Kazrin and a three-helix minibinder: a study in substitutions

The target is Kazrin, periplakin interacting protein, from Percomorphaceae; the sequence used may be one domain of it.

Target sequence: MSDGEEHLDRLQQAELTRTTCMSLWRAGAVQAWMEVVMGMPMYIQACSENVKSGKVLLGLTDEDLELGLSIGNPIHRRKIRLAIEDYRRAEGEQGLSKASEMDHHWVSTSWLSDVGLPQYCQTFQTHLVDGRVLNSLSRRDLEKFLNISDYFHQTSILLAIQLLQMLGFDKEVRF
Starting binder sequence: SRRRRRRRRRRRRRIARAIREIFKEFQKDGNFERVLRRLREIDRKLRKDPDNPELSRIVQSLIDFVENEARRYERSR

This is the structural model for those sequences.
């Protein structure tokens, strides 16, 4: 990595992660990705100590995330793992999934409001539920991790997720 | 053509909105029968118009999902 790249601010380095293969990332890009793209500034210190390249990032297991990065939140670990898998797949020239375009702010506000359940905004925000995580949620996840216990609300969310999947994660399809 | 793609996008948006309204009503009373009735009505309209076969498959999959969830809910009562 050149000296000029190390002088880029966090936002500039985060932008590079959209167009650069993860296997080529240096420590600064990994940290910017964790902070800005994943929305996880609380894990940057452990990341800076233990994940010095994108190649290391690509090899992290759930156990490494929990024990090596001290990430106790299982939904946060799932978000990271799903993103890493999306980047790994994208190295085959297909690009990141359409789900990657749905950040957790849009999901917790715009999407939940469209679903008619804006009261769950805080739990979606706390767990940083983005399009990739949303695509992975089960009824058990909704109840156990997101504290959504109303059976009809759970069913409605699962139906809305299925609709989103079938429409190709197109943010332009709204109420 | 460009005109045909624009018409398909507008139709997708209308159908998606209609389906979301059906889910919002369901949230209030858990009425699986009404959801199925309204989804099947949408399916019948889509079968008569071949412009969007992908959307027909989506609605069919939603019907299957709701039927399965209705059976699951009945078993849990």
């Amino acid at each position: 990595m050149s000296d000029g790249e190390e002088h880029l601010d966090r936002l500039q380095q985060a932008e590079l992660t959209r167009t650069t293969c993860m296997s080529l990332w240096r420590a600064g890009a990994v940290q910017a990705w964790m902070e800005v793209v994943m929305g996880m500034p609380m894990y940057i210190q452990a990341c800076s100590e233990n994940v010095k390249s994108g190649k290391v990032l690509l090899g992290l297991t759930d156990e490494d995330l929990e024990l090596g990065l001290s990430i106790g939140n299982p939904i946060h670990r799932r978000k990271i793992r799903l993103a890493i898998e999306d980047y790994r797949r994208a190295e085959g020239e297909q690009g990141l999934s359409k789900a990657s375009e749905m950040d957790h702010h849009w999901v917790s506000t715009s999407w939940l409001s469209d679903v008619g359940l804006p009261q769950y905004c805080q739990t979606f925000q706390t767990h940083l539920v983005d399009g990739r995580v949303l695509n992975s949620l089960s009824r058990r996840d909704l109840e156990k991790f997101l504290n959504i216990s109303d059976y009809f609300h759970q069913t409605s969310i699962l139906l809305a997720i299925q609709l989103l999947q079938m429409l190709g994660f197109d943010k332009e399809v709204r109420f | 053509s460009r005109r045909r793609r624009r018409r398909r996008r507008r139709r997708r948006r209308r159908i998606a909105r209609a389906i979301r309204e059906i889910f919002k009503e369901f949230q209030k009373d858990g009425n699986f029968e009404r959801v199925l009735r309204r989804l099947r009505e949408i399916d019948r309209k889509l079968r008569k118009d071949p412009d969007n076969p992908e959307l027909s498959r989506i609605v069919q999959s939603l019907i299957d999902f709701v039927e399965n969830e209705a059976r699951r809910y009945e078993r849990s009562r």

The structures and binding outcomes described here are all computed predictions, not laboratory results.

Lys24 lies on the binder's first helix. What happens when the first candidate changes Lys24 to Asn? It ranks worse than the starting design, which stays the best design so far. Lys24 packs against the target's Gly116, whereas Asn24 makes only slight contact with the target's Val115 and Gly116. The shorter side chain probably covers less of this spot.

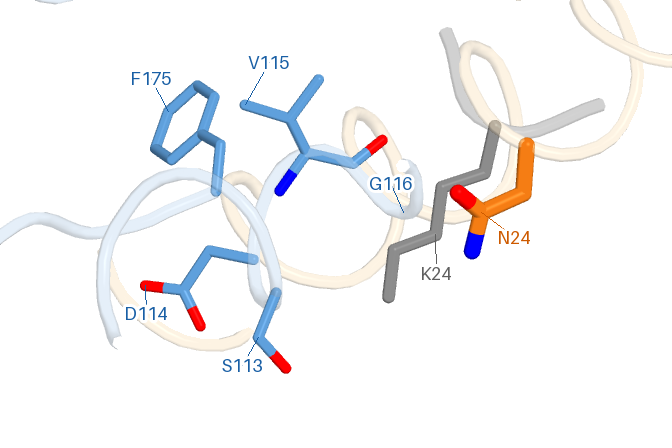
Lys24 to Asn, with the old side chain gray, the new one orange and the target's Ser113, Asp114, Val115, Gly116 and Phe175 blue. These views use one predicted model apiece and draw its polar contacts as dashes; the discussion ignores those that don't recur across predictions.

The next candidate changes Phe23, also on the first helix, to Leu. Does a smaller hydrophobic residue serve here? This candidate ranks better and becomes the best design so far. Phe23 packs on the target's Leu159 and Ala160; Leu23 packs on Ser156 and Leu159. Elsewhere, the binder's Ser61 gains hydrogen bonds to the target's Gln162, while Gln27 loses one to Ser156. A likely reason is that Leu stays greasy but takes less room, letting its surroundings resettle.

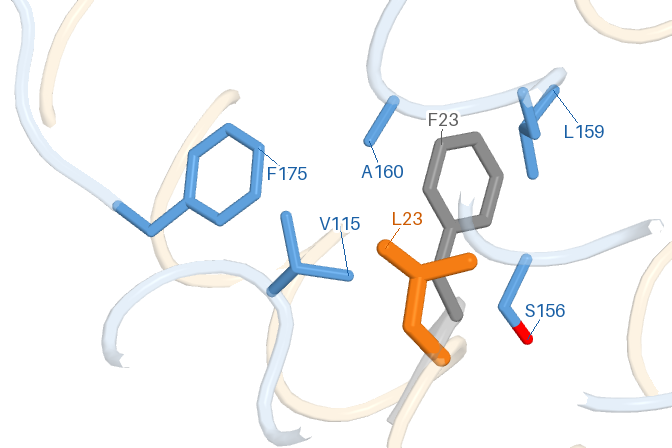
Phe23 to Leu, beside the target's Val115, Ser156, Leu159, Ala160 and Phe175.

What if three substitutions arrive together: Gln27 to Asp on helix 1, Phe32 to Asn on helix 2 and Phe65 to Asn on helix 3? The candidate ranks far worse, and the best design so far is kept. Before the change, Gln27 hydrogen-bonds to the backbone of the target's Val115 and packs on Leu117, His153 and Ser156; Phe65 packs on Leu158, Leu159 and Gln162; Phe32 makes only light contact with Tyr151 and Thr155. The prediction gives no reliable placement for the new complex, so its contacts cannot be compared. Losing two aromatic side chains and adding a charge may all contribute, but the blame cannot be divided.

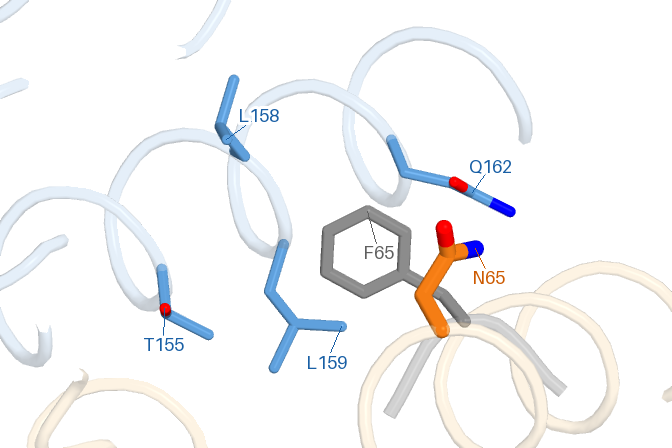
Phe65 to Asn, with the variant laid onto the earlier design's pose, near the target's Thr155, Leu158, Leu159 and Gln162.

Consider Ala16 to Phe on helix 1, with Val66 to Ile and Glu69 to Met on helix 3. Do larger or greasier side chains help? Together they rank far worse, so the best design so far does not change. Phe16 trades the target's Phe175 for Leu163, Leu167 and Val173, and Ile66 still packs on Leu159. Met69 gives up Glu69's salt bridge with the target's Arg139, though it packs on Tyr151 and Thr155. Losing that charge pairing is a plausible part of the cost; the trio does not isolate it.

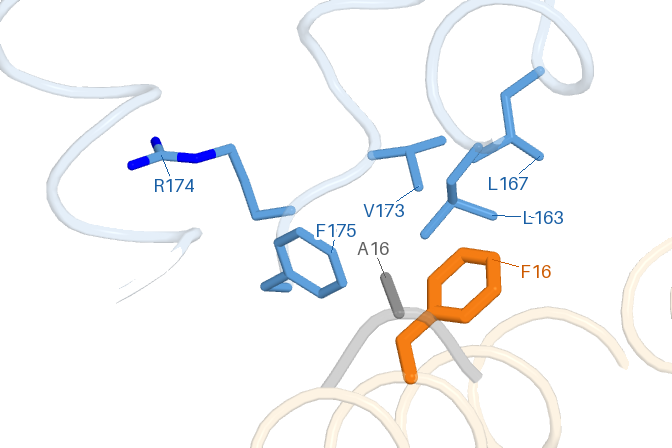
Ala16 to Phe, near the target's Leu163, Leu167, Val173, Arg174 and Phe175.

Three positions on helix 1 change next: Arg12 to Gln, Arg20 to Glu and Phe26 to Val. How does the candidate fare? Far worse than the best design so far, which remains in place. Arg12 loses its hydrogen bond to the backbone of the target's Leu167 and most of its packing. Glu20 gives up Asp114 and Phe175 for a salt bridge with the target's Arg174, and Val26 keeps Thr155 but not Phe152. The smaller Val probably covers less surface, yet any of the three could matter.

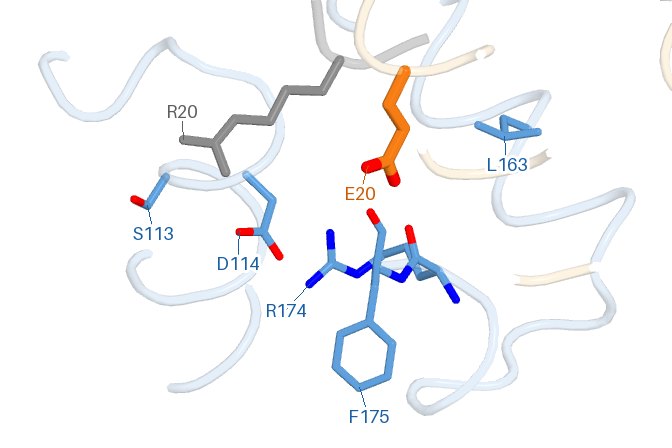
Arg20 to Glu, near the target's Ser113, Asp114, Leu163, Arg174 and Phe175.

Can helix 1 take Arg12 to Leu and Phe26 to Ile while helix 3 takes Tyr73 to Trp? The candidate ranks about level, so the best design so far is not replaced. Leu12 loses the hydrogen bond to Leu167's backbone but still packs on the target's Leu167 and Val173. Ile26 holds Phe152 and Thr155 and adds Ser156, while Trp73 keeps Tyr151 and Phe152. The preserved hydrophobic contacts may explain the small net effect.

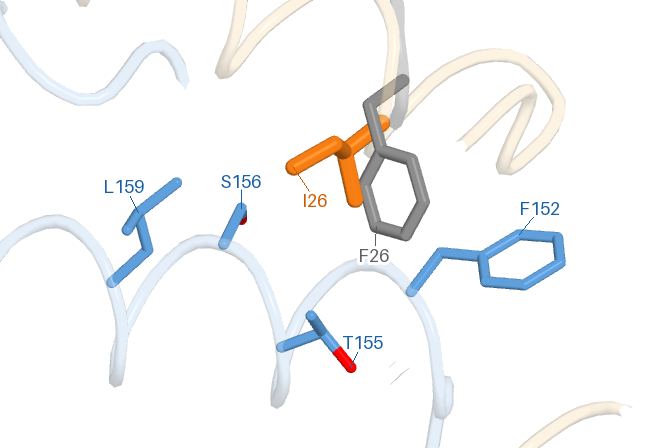
Phe26 to Ile, near the target's Phe152, Thr155, Ser156 and Leu159.

Now take Arg12 to Phe and Lys24 to Phe on helix 1, with Tyr73 to Ile on helix 3. Is more hydrophobic surface an advantage? This one ranks far worse, leaving the best design so far standing. Phe12 still packs on the target's Leu167 and Val173, and Phe24 touches both Val115 and Gly116. Ile73, however, keeps Tyr151 and loses Phe152, and Gln27 loses its hydrogen bond to Val115's backbone. Those losses may outweigh the added packing, though no single change can be held responsible.

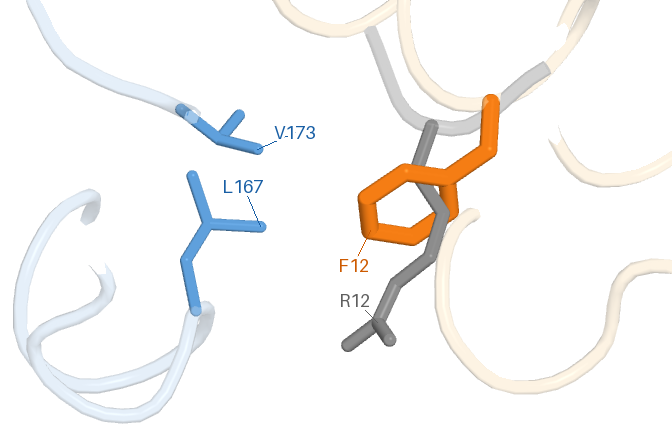
Arg12 to Phe, with the old binder laid onto the new pose, near the target's Leu167 and Val173.

What does Gln27, on helix 1, contribute? A candidate with only Gln27 to Gly ranks far worse, and the best design so far is retained. Gln27 hydrogen-bonds to Val115's backbone and packs on the target's Leu117, His153 and Ser156. Gly27 merely grazes His153 and Ser156. With no side chain, glycine cannot replace either the polar contact or the packing, which probably accounts for much of the drop.

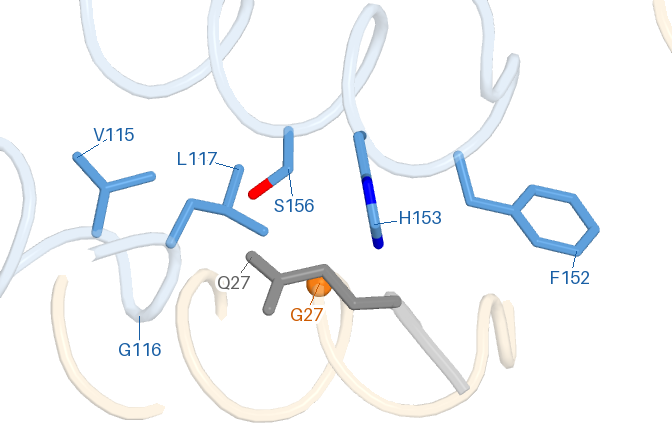
Gln27 to Gly, near the target's Val115, Gly116, Leu117, Phe152, His153 and Ser156.

Suppose Arg17 to Glu and Leu23 to Gln on helix 1 are joined by Gly30 to Leu in a loop. Does the set improve matters? It ranks worse, and the best design so far carries on. Glu17 nearly loses the target's Phe175. Gln23 gains hydrogen bonds to Val115's backbone and to Ser156, and Leu30 packs on Tyr151 and Phe152, but Phe26 no longer packs on Phe152. The contact list does not clearly explain the result: here, extra contacts do not bring a better rank.

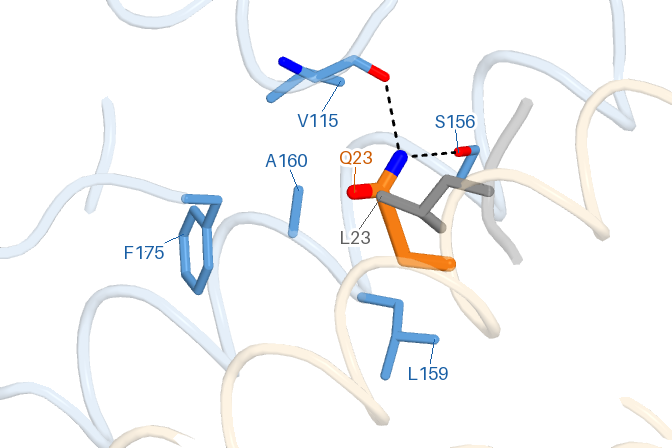
Leu23 to Gln, near the target's Val115, Ser156, Leu159, Ala160 and Phe175.

Another trio has Arg12 to Ala and Phe26 to His on helix 1, and Phe65 to Leu on helix 3. Where does it land? Far worse, with no change to the best design so far. Ala12 only brushes the target's Val173, and Leu65 keeps Gln162 but loses Leu158 and Leu159. His26 holds both Phe152 and Thr155, and Ser61 loses its hydrogen bonds to Gln162. Ala is too short to replace Arg12's reach, a likely contributor among several.

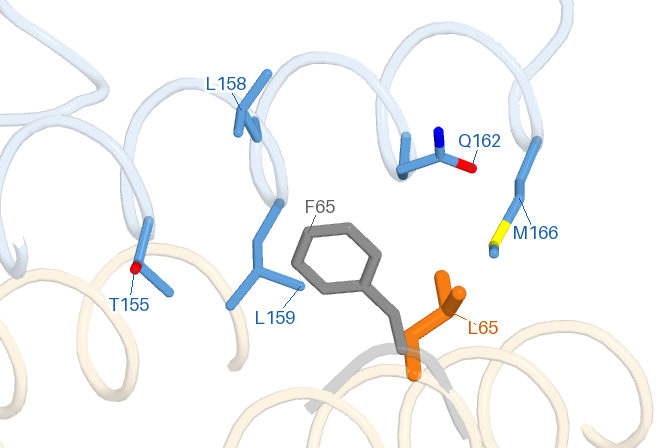
Phe65 to Leu, near the target's Thr155, Leu158, Leu159, Gln162 and Met166.

On helix 3, what does Tyr73 to Trp do by itself? The candidate ranks about the same, so the best design so far stays put. Both Tyr73 and Trp73 pack on the target's Tyr151 and Phe152. One aromatic side chain seems able to stand in for the other.

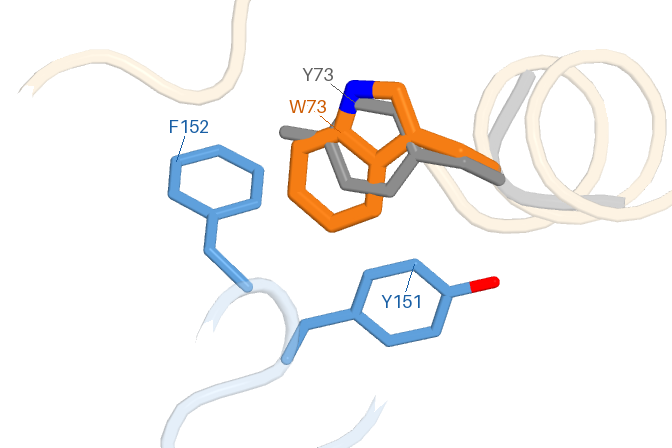
Tyr73 to Trp, near the target's Tyr151 and Phe152.

And if that same Tyr73 becomes Glu? Now the candidate ranks far worse; the best design so far is unchanged. Glu73 keeps Tyr151 but loses Phe152, and the binder's Leu62 stops packing on the target's Leu163. A negative charge is probably a poor partner for this aromatic pair.

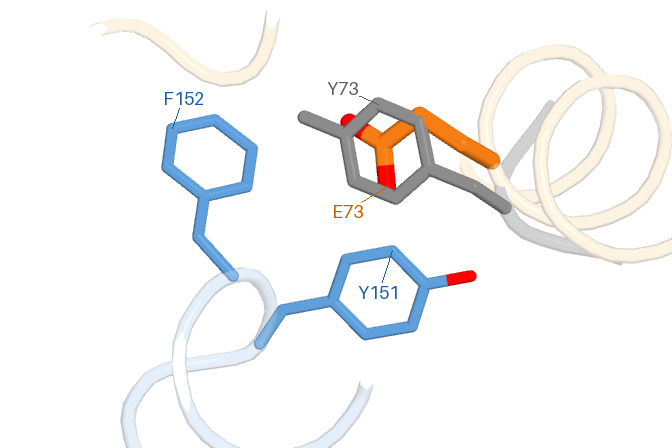
Tyr73 to Glu, near the target's Tyr151 and Phe152.

Must position 65, on helix 3, be aromatic? Changing Phe65 to Gln alone gives a candidate that ranks about level, so the best design so far remains. Gln65 loses the target's Leu158 but still packs on Leu159 and Gln162. The spot apparently tolerates a polar side chain that keeps some of the packing.

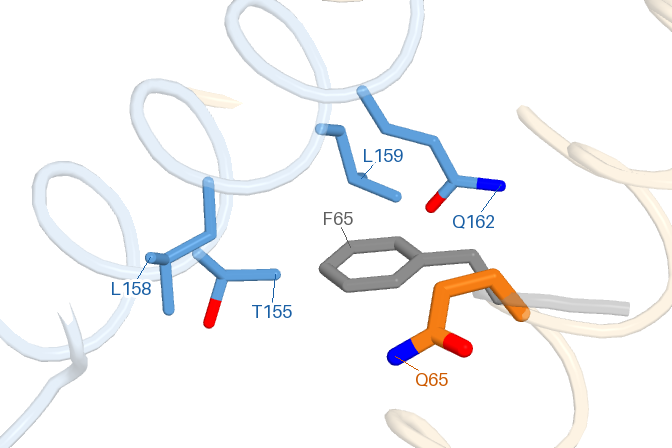
Phe65 to Gln, near the target's Thr155, Leu158, Leu159 and Gln162.

What about Arg8 to Glu and Gln27 to Gly on helix 1, plus Arg77 to Gln near the binder's end? The candidate ranks far worse and is set aside for the best design so far. Positions 8 and 77 have no steady target contact before or after. Gly27 again loses Val115 and Leu117, and that substitution alone also ranks far worse, so it is the likeliest main cause.

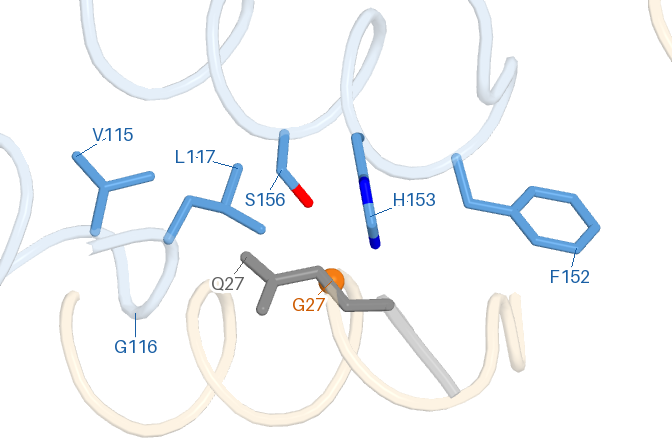
Gln27 to Gly within the triple change, near the target's Val115, Gly116, Leu117, Phe152, His153 and Ser156.

Next come Arg20 to Leu on helix 1 and Ser61 to Arg and Phe65 to His on helix 3. What is the combined effect? The candidate ranks better and is the new best design so far. Leu20 packs on the target's Asp114 and Leu163 in place of Asp114 and Phe175. Arg61 loses the hydrogen bonds to Gln162 but still packs on Met166, while His65 gains one to Gln162. Leu20's hydrophobic contact with Leu163 may help, but the three shares cannot be separated.

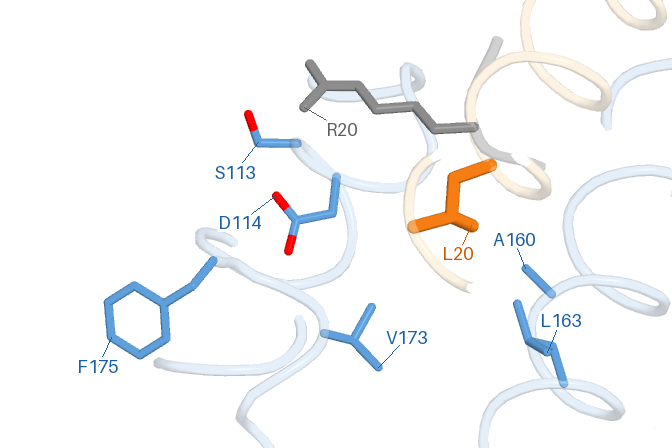
Arg20 to Leu, near the target's Ser113, Asp114, Ala160, Leu163, Val173 and Phe175.

Finally, how does this updated design respond to Phe26 to Asn on helix 1? It ranks worse, so the best design so far holds. Phe26 packs on the target's Phe152 and Thr155; Asn26 has no steady contact, and the predicted pose shifts. A small polar side chain probably cannot replace the hydrophobic packing.

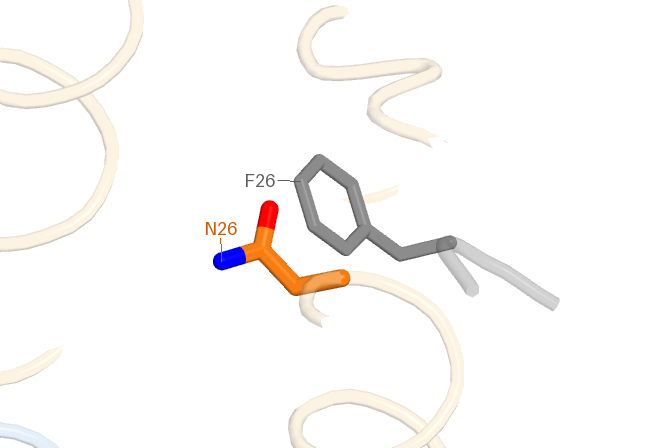
Phe26 to Asn, with the old binder laid onto the new pose and no target residue close enough to be drawn.

The overall best is therefore the design carrying Leu20, Leu23, Arg61 and His65, which ranks far better than the start. Whether it truly binds is unknown.

Final binder sequence: SRRRRRRRRRRRRRIARAILEILKEFQKDGNFERVLRRLREIDRKLRKDPDNPELSRIVQRLIDHVENEARRYERSR

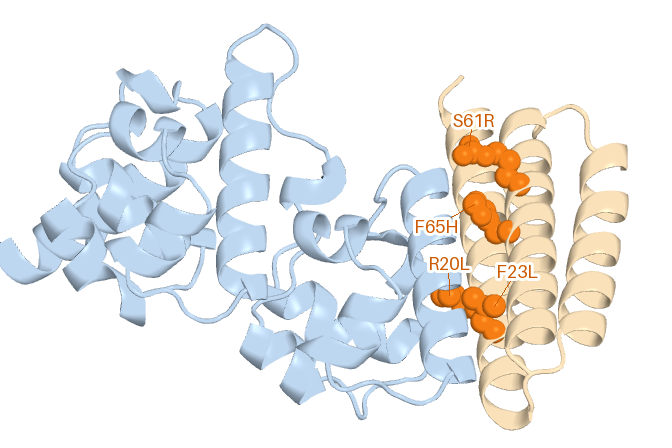
The whole final complex, with the target pale blue, the binder pale orange and the side chains that differ from the start shown as orange spheres.

What, then, do the predictions favor against this target? On helix 1, they favor Leu at 23, beside the target's Leu159 and Ala160, and Gln at 27, which reaches Val115's backbone, Leu117, His153 and Ser156. Position 26 appears to want a hydrophobic side chain against Phe152 and Thr155: Phe serves, Ile is tolerated in a combination, and Asn ranks worse. Lys at 24 is preferred to Asn. On helix 3, position 73 favors Tyr or Trp against Tyr151 and Phe152, while 65 is more forgiving, accepting Gln alone and His in a successful set. Leu20, Arg12's contacts with the target's Leu167 and Glu69's salt bridge with Arg139 look useful, but were tested only in combinations. The clearest things to avoid are Gly at 27 and a negative charge at 73; gaining contacts elsewhere is no guarantee of a better rank.